# Tuning a helical minibinder against a CoA-binding domain-containing protein

Target, a CoA-binding domain-containing protein: MRMNATDVIDEMLREARTIAVVGMSDKPERASFHVAAYLARNGFRVLPVNPVLKRVKVGDAEVDCYPTIEAAYAVTPVDLVDVFRASDAVPGIVDEVLRLGIGYLWLQDGVMHEEAVARAEAAGVKCVQNDCILREHGARA

Starting design, an 81-residue minibinder: MKETIEEFLERAKREFKRLAKNGTVEEIERLYEEYKEELKRVAKENGLSAEEYQAAYYILMDEMITFRKELREAQRRREEQ

Predicted complex (target, then binder):
Amino acid sequence: MRMNATDVIDEMLREARTIAVVGMSDKPERASFHVAAYLARNGFRVLPVNPVLKRVKVGDAEVDCYPTIEAAYAVTPVDLVDVFRASDAVPGIVDEVLRLGIGYLWLQDGVMHEEAVARAEAAGVKCVQNDCILREHGARA
Amino acid sequence: MKETIEEFLERAKREFKRLAKNGTVEEIERLYEEYKEELKRVAKENGLSAEEYQAAYYILMDEMITFRKELREAQRRREEQ
Repeated sequence: MRMNATDVIDEMLREARTIAVVGMSDKPERASFHVAAYLARNGFRVLPVNPVLKRVKVGDAEVDCYPTIEAAYAVTPVDLVDVFRASDAVPGIVDEVLRLGIGYLWLQDGVMHEEAVARAEAAGVKCVQNDCILREHGARA
Repeated sequence: MKETIEEFLERAKREFKRLAKNGTVEEIERLYEEYKEELKRVAKENGLSAEEYQAAYYILMDEMITFRKELREAQRRREEQ
């Protein structure tokens, strides 16, 4: 089992400013709803990504929701992609990250795909998998 | 009589808030560990799905982080005076 490097986590949290939350939900019973709110409250620009939502609440703010990572990137360059999708969606997300030249990929708790992550890392992307960005940020706050 | 998830999370928030005012970081962190275990019980009693449980877990964690940060800032200000 591969472990996430602490150096990579520290760099990602220090350097990222704009985060695309892929698999963003408008439901308070979903993890992405709360993690996105946390990120916004802690100074990150959050761009929610969901193909079926036009707008979504992030914390107290109702904001535009983007159908794709590319659509979000066109508005503001994305530093980090934070993924709340099933693991079998990860290879396609890696394709988008590579095509757009995004440097950071974060796969939340329960999301992992060793082969796709290895492909991203070989191309220079810094990756975290099966970990929660809220938990890691909170541990350093 | 059983506590709902919403009631549990509100109780946790109140207790973390109380400790942020008159407790220690160690007390907040210990209470968080206890509440993680209690959350398992409350989630089971309320029939939460895995997704609902994960969301509740992150809410609990966010509450702890928020009030621990407030306590640390308050201590830092007192030490600087």

The target site combines helical residues (A31, H34, V35, Y38, R41, N42, L134, R135 and G138) with loop residues (P28, E29, R30, C132 and A141). The binder meets it with its third helix.

All structures and binding outcomes here are computed predictions, with no experimental measurements behind them. Each mutation is made in the binder and judged against the working design, the best one so far.

## 1. Y58→L

Y58, on helix 3, rests against target A31, V35 and C132 and hydrogen bonds to target D109. With leucine, predicted binding is stronger, and this becomes the working design.

L58 keeps the contact with A31 and picks up target L134. The hydrogen bond is gone, as is a contact between binder A55 and target R30. A compact aliphatic side chain probably fits this nonpolar patch better than a bulky phenol.

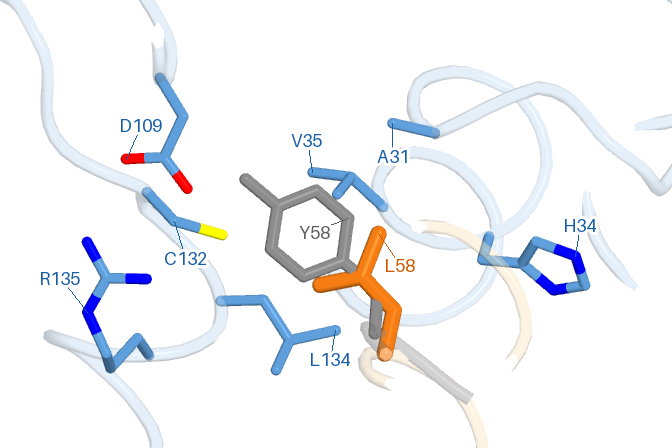
Y58→L, with the old side chain in gray, the new one in orange and target residues, including A31, V35, D109 and L134, in blue. Here and below, any dashes link polar atoms that lie close in one sampled model; the discussion ignores those that don't recur across predictions.

## 2. T66→E

T66, on helix 3, has no lasting contact with the target. The glutamate variant is a poorer predicted binder and is dropped.

E66 only grazes target R41. Opposite charges might seem a good match, but no salt bridge forms, and the contacts do not explain the loss.

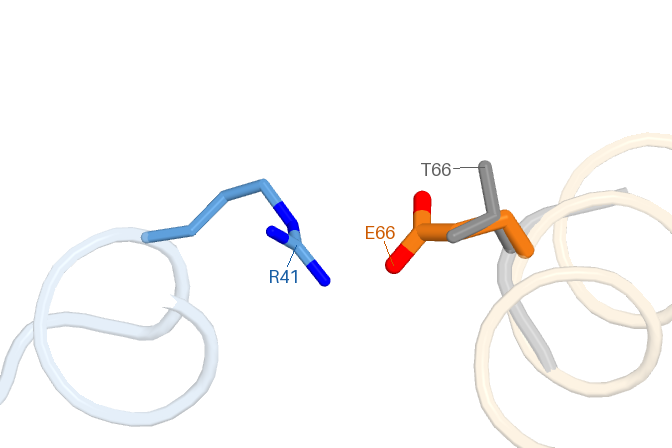
T66→E near target R41.

## 3. E6→N

E6 lies on helix 1, away from the target. Replacing it with asparagine is predicted to be harmless, and the working design stays as it is.

N6 does not reach the target either, so losing this charge seems to matter little.

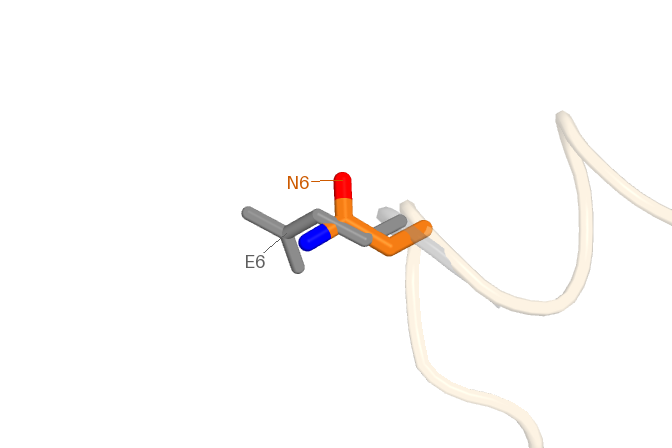
E6→N, with no target residue close enough to draw.

## 4. K13→Y

K13 also sits on helix 1 without a steady target contact. This design is predicted to bind worse, so lysine stays.

Y13 forms no steady contact either. The aromatic ring might disturb the binder's own helices, but the interface offers no explanation.

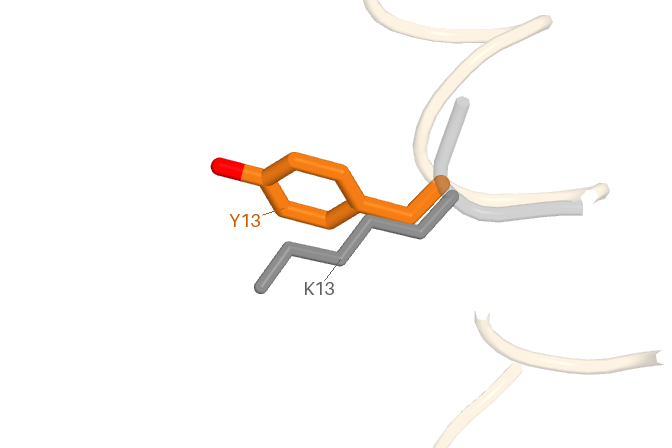
K13→Y, with no target residue within drawing range.

## 5. R72→K

R72, on helix 3, hydrogen bonds to the backbone of target A141. Predicted binding is about the same with lysine, and the working design retains arginine.

K72 makes the same bond. Either long, positively charged donor appears able to do this job.

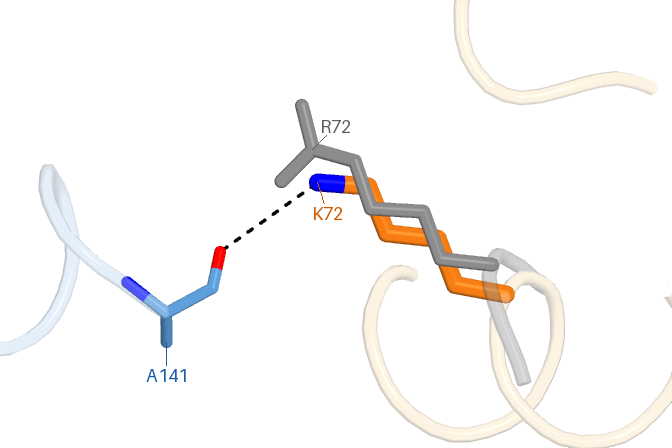
R72→K beside target A141.

## 6. E51→Y

E51, on helix 3, lies against target R30 and forms a salt bridge with it. Tyrosine leaves predicted binding essentially unchanged and is not adopted.

Y51 still leans on R30, without the salt bridge. Either that charge pair contributes little or the ring's packing makes up for it.

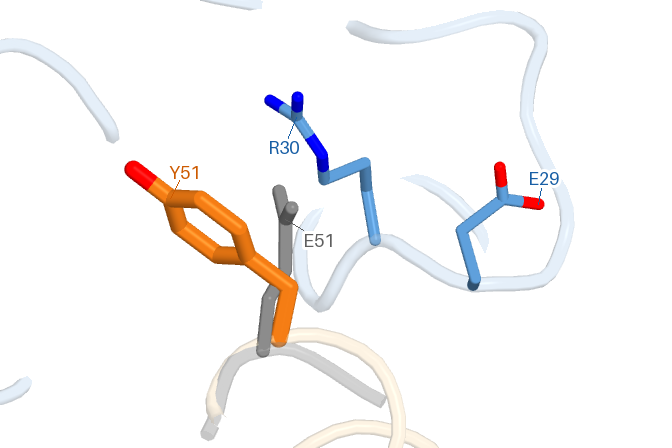
E51→Y with target E29 and R30.

## 7. M61→I

M61, in the middle of helix 3, nestles against target L134 and R135. The isoleucine design is expected to be a weaker binder, so methionine remains.

I61 touches R135 but loses L134. Both side chains are hydrophobic, but isoleucine is shorter and branches next to the backbone, so it probably cannot span the two partners.

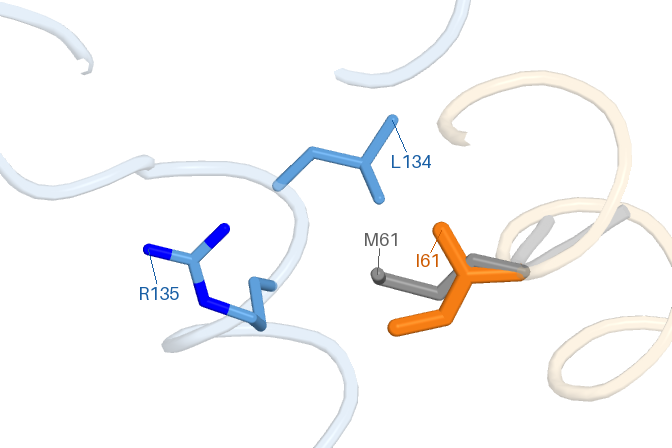
M61→I facing target L134 and R135.

## 8. A55→M

A55, on helix 3, sits against target E29. Methionine here is predicted to be harmful and is set aside.

M55 contacts target E29, R30 and H34. Elsewhere, binder K69 gains a hydrogen bond to target N42, while binder E51 stops packing against R30. The long side chain may crowd this spot; touching more of the target does not guarantee a better fit.

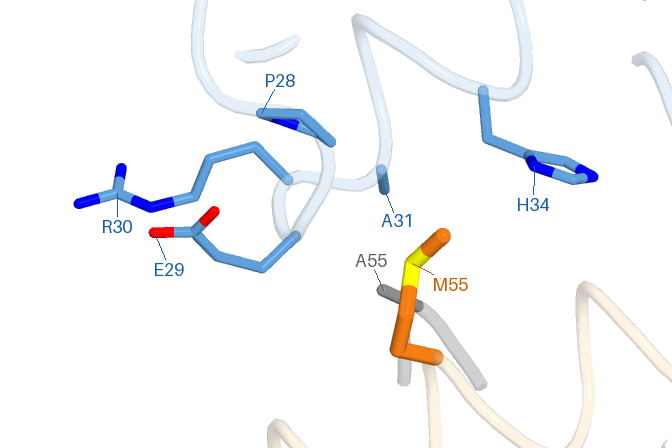
A55→M among target E29, R30 and H34.

## 9. L58→K

L58 fits against target A31 and L134. With lysine, predicted binding is far weaker, and leucine is kept.

The variant has no reliably modelled binding pose, so its contacts cannot be read. A likely cause is the cost of burying a charged amine in a nonpolar patch.

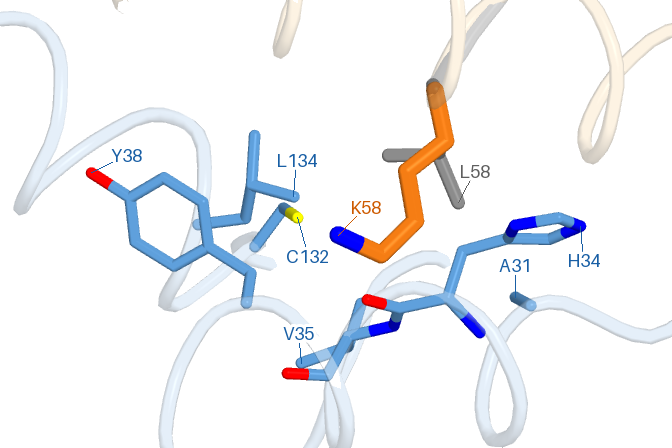
L58→K laid onto the earlier design's pose, near target A31, V35 and L134.

## 10. D62→K

D62, on helix 3, touches target Y38 and forms a salt bridge with target R41. The lysine design is a much poorer predicted binder and is discarded.

Again, no convincing bound arrangement emerges. Reversing the charge would remove the salt bridge and put a positive group near R41, plausibly turning attraction into repulsion.

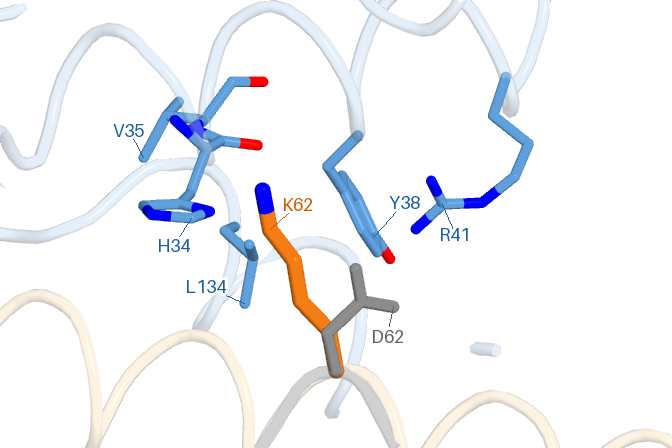
D62→K superimposed on the earlier design's pose, near target Y38 and R41.

## 11. R68→N

R68, on helix 3, donates a hydrogen bond to the backbone of target G138. The asparagine variant is predicted to bind far worse, so arginine stays.

N68 holds no steady contact with the target. Asparagine can donate hydrogen bonds, but it is probably too short to make this one.

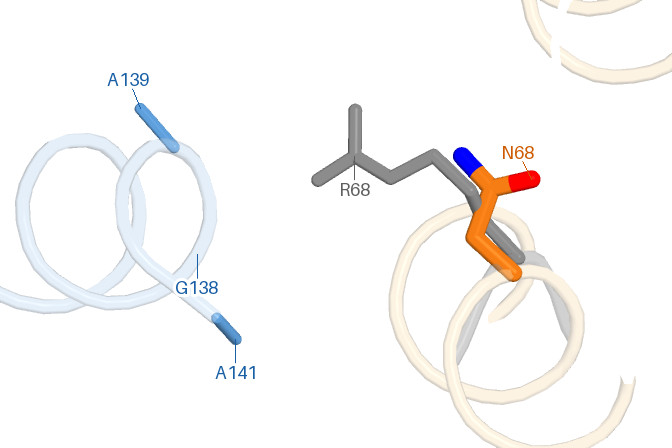
R68→N near target G138, A139 and A141.

## 12. E52→D

E52, on helix 3, just brushes target E29. Shortening it to aspartate is predicted to be very harmful, and the mutation is rejected.

D52 places its negative charge close to that of E29. Glutamate's extra length may let its carboxylate turn away, an option aspartate lacks. Aspartate is also generally less favorable within a helix.

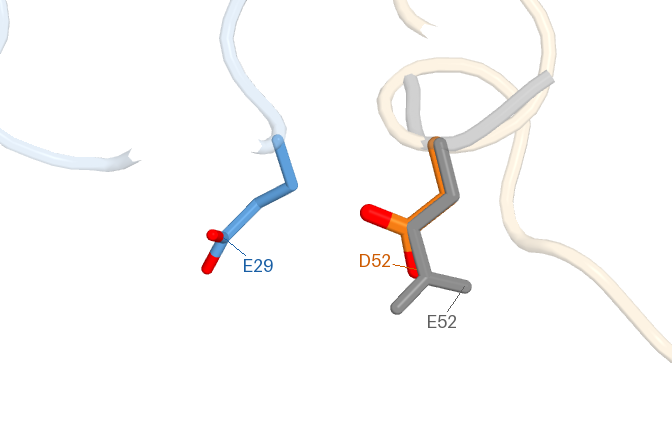
E52→D next to target E29.

## 13. R68→M

R68, with its hydrogen bond to the target G138 backbone, is now exchanged for methionine. Predicted binding is much weaker, and the working design is unchanged.

M68 finds no lasting target contact, and a new hydrogen bond from binder K69 to target N42 does not compensate. Asparagine offers a donor without length, and methionine length without a donor. The position seems to need both, and perhaps the positive charge too.

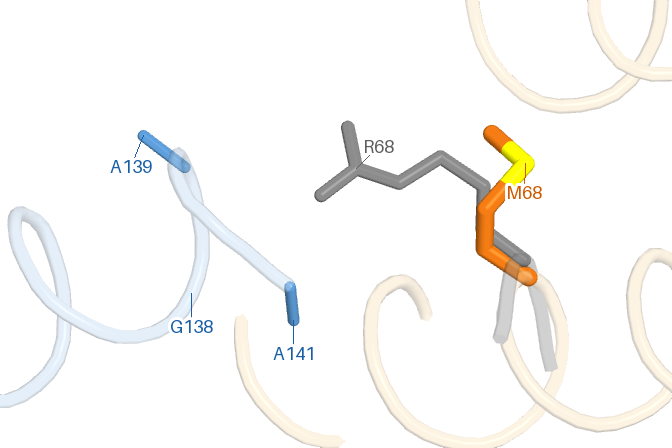
R68→M with target G138, A139 and A141.

## 14. A55→L

A55, still resting on target E29, is replaced by leucine. The result is a better predicted binder and becomes the working design, carrying Y58→L/A55→L.

L55 keeps the E29 contact. Binder D62 now touches target L134 and binder K69 hydrogen bonds to target N42, while binder E51 loses both its packing and its salt bridge with target R30. Leucine may fill the space beside E29 without methionine's crowding, letting the helix settle differently. The K69 bond alone is an unlikely explanation, since it also appears with A55→M.

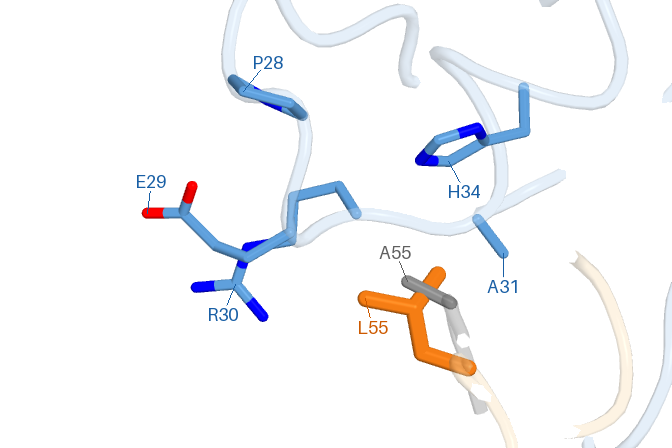
A55→L among target P28, E29, R30 and H34.

## 15. L58→Y

L58 now contacts target A31, V35 and L134, and this mutation restores the original tyrosine alongside binder L55. The design is expected to be a far weaker binder, so L58 is retained.

Y58 regains target C132 and the hydrogen bond to target D109 but does not pack against L134. Binder D62 also leaves L134, instead touching and hydrogen bonding to target H34, and binder R68 bonds to the target A141 backbone. As in design 1, close nonpolar packing around L134 appears to be worth more than added hydrogen bonds.

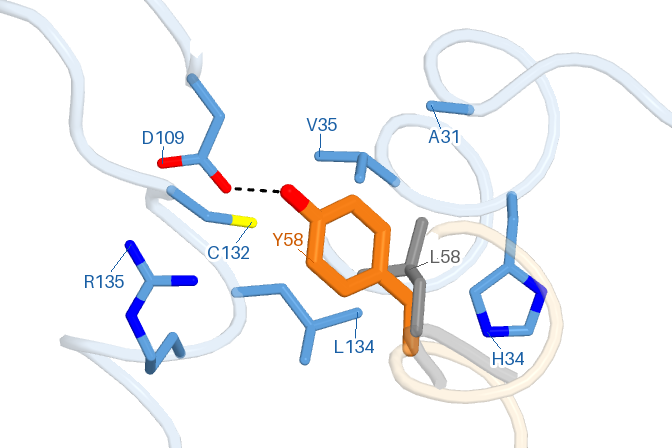
L58→Y with target A31, V35, D109, C132 and L134.

## 16. T66→E

T66 lightly touches target R41 in the current working design. With glutamate in this setting, predicted binding is weaker, and threonine stays.

This time E66 lies against R41 and forms a salt bridge, yet the outcome matches design 2. Glutamate might compete with binder D62 for the same arginine, but the contacts give no clear cause.

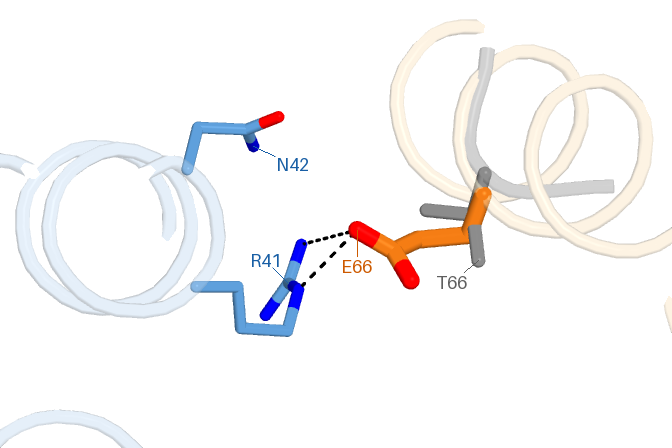
T66→E beside target R41 and N42.

## 17. K69→R

K69, on helix 3, hydrogen bonds to target N42. The arginine design is predicted to bind worse and is not carried forward.

R69 keeps that bond, so the contacts leave the loss unexplained. A swap between lysine and arginine, neutral in the predictions at position 72, need not be neutral elsewhere.

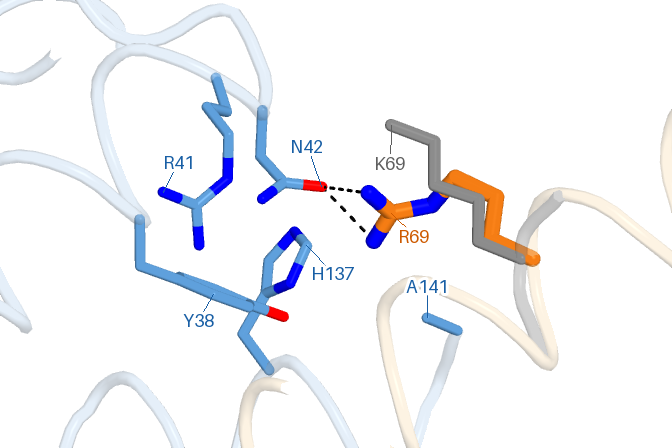
K69→R near target Y38, R41 and N42.

## What this target wants from a binder

The best design comes from design 14 and carries A55→L/Y58→L. It is predicted to bind far better than the starting design, with a confidently modelled interface.

Final design: MKETIEEFLERAKREFKRLAKNGTVEEIERLYEEYKEELKRVAKENGLSAEEYQLAYLILMDEMITFRKELREAQRRREEQ

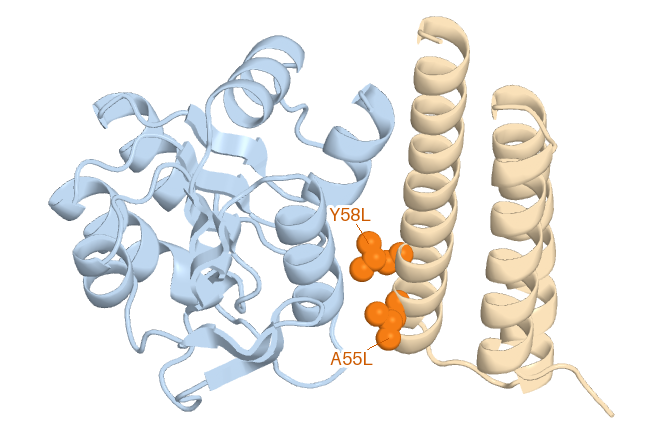
The final complex, with the target in pale blue, the binder in pale orange and the side chains changed by A55→L/Y58→L as orange spheres.

The predictions favor a well-fitted hydrophobic face on helix 3. That means leucine at binder position 58 against target A31, V35 and L134, leucine at 55 against target E29, and a long, flexible methionine at 61 spanning target L134 and R135. Binder I59 on target H34 and binder I65 on target Y38 and G138 complete this face, though neither is varied here.

Among the polar contacts, the predictions favor an acidic residue at 62 paired with target R41, arginine at 68 reaching the target G138 backbone, and lysine at 69 bonding to target N42. Either arginine or lysine serves at 72 for the target A141 backbone, while the salt bridge from position 51 appears dispensable.

They weigh most heavily against tyrosine or lysine at 58, a positive charge at 62, aspartate at 52 beside target E29, and side chains at 68 that cannot keep the backbone bond. Methionine at 55, isoleucine at 61, glutamate at 66, arginine at 69 and tyrosine at 13 are also disfavored. On this target, predicted binding benefits more from side chains of the right shape and reach than from extra polar bonds.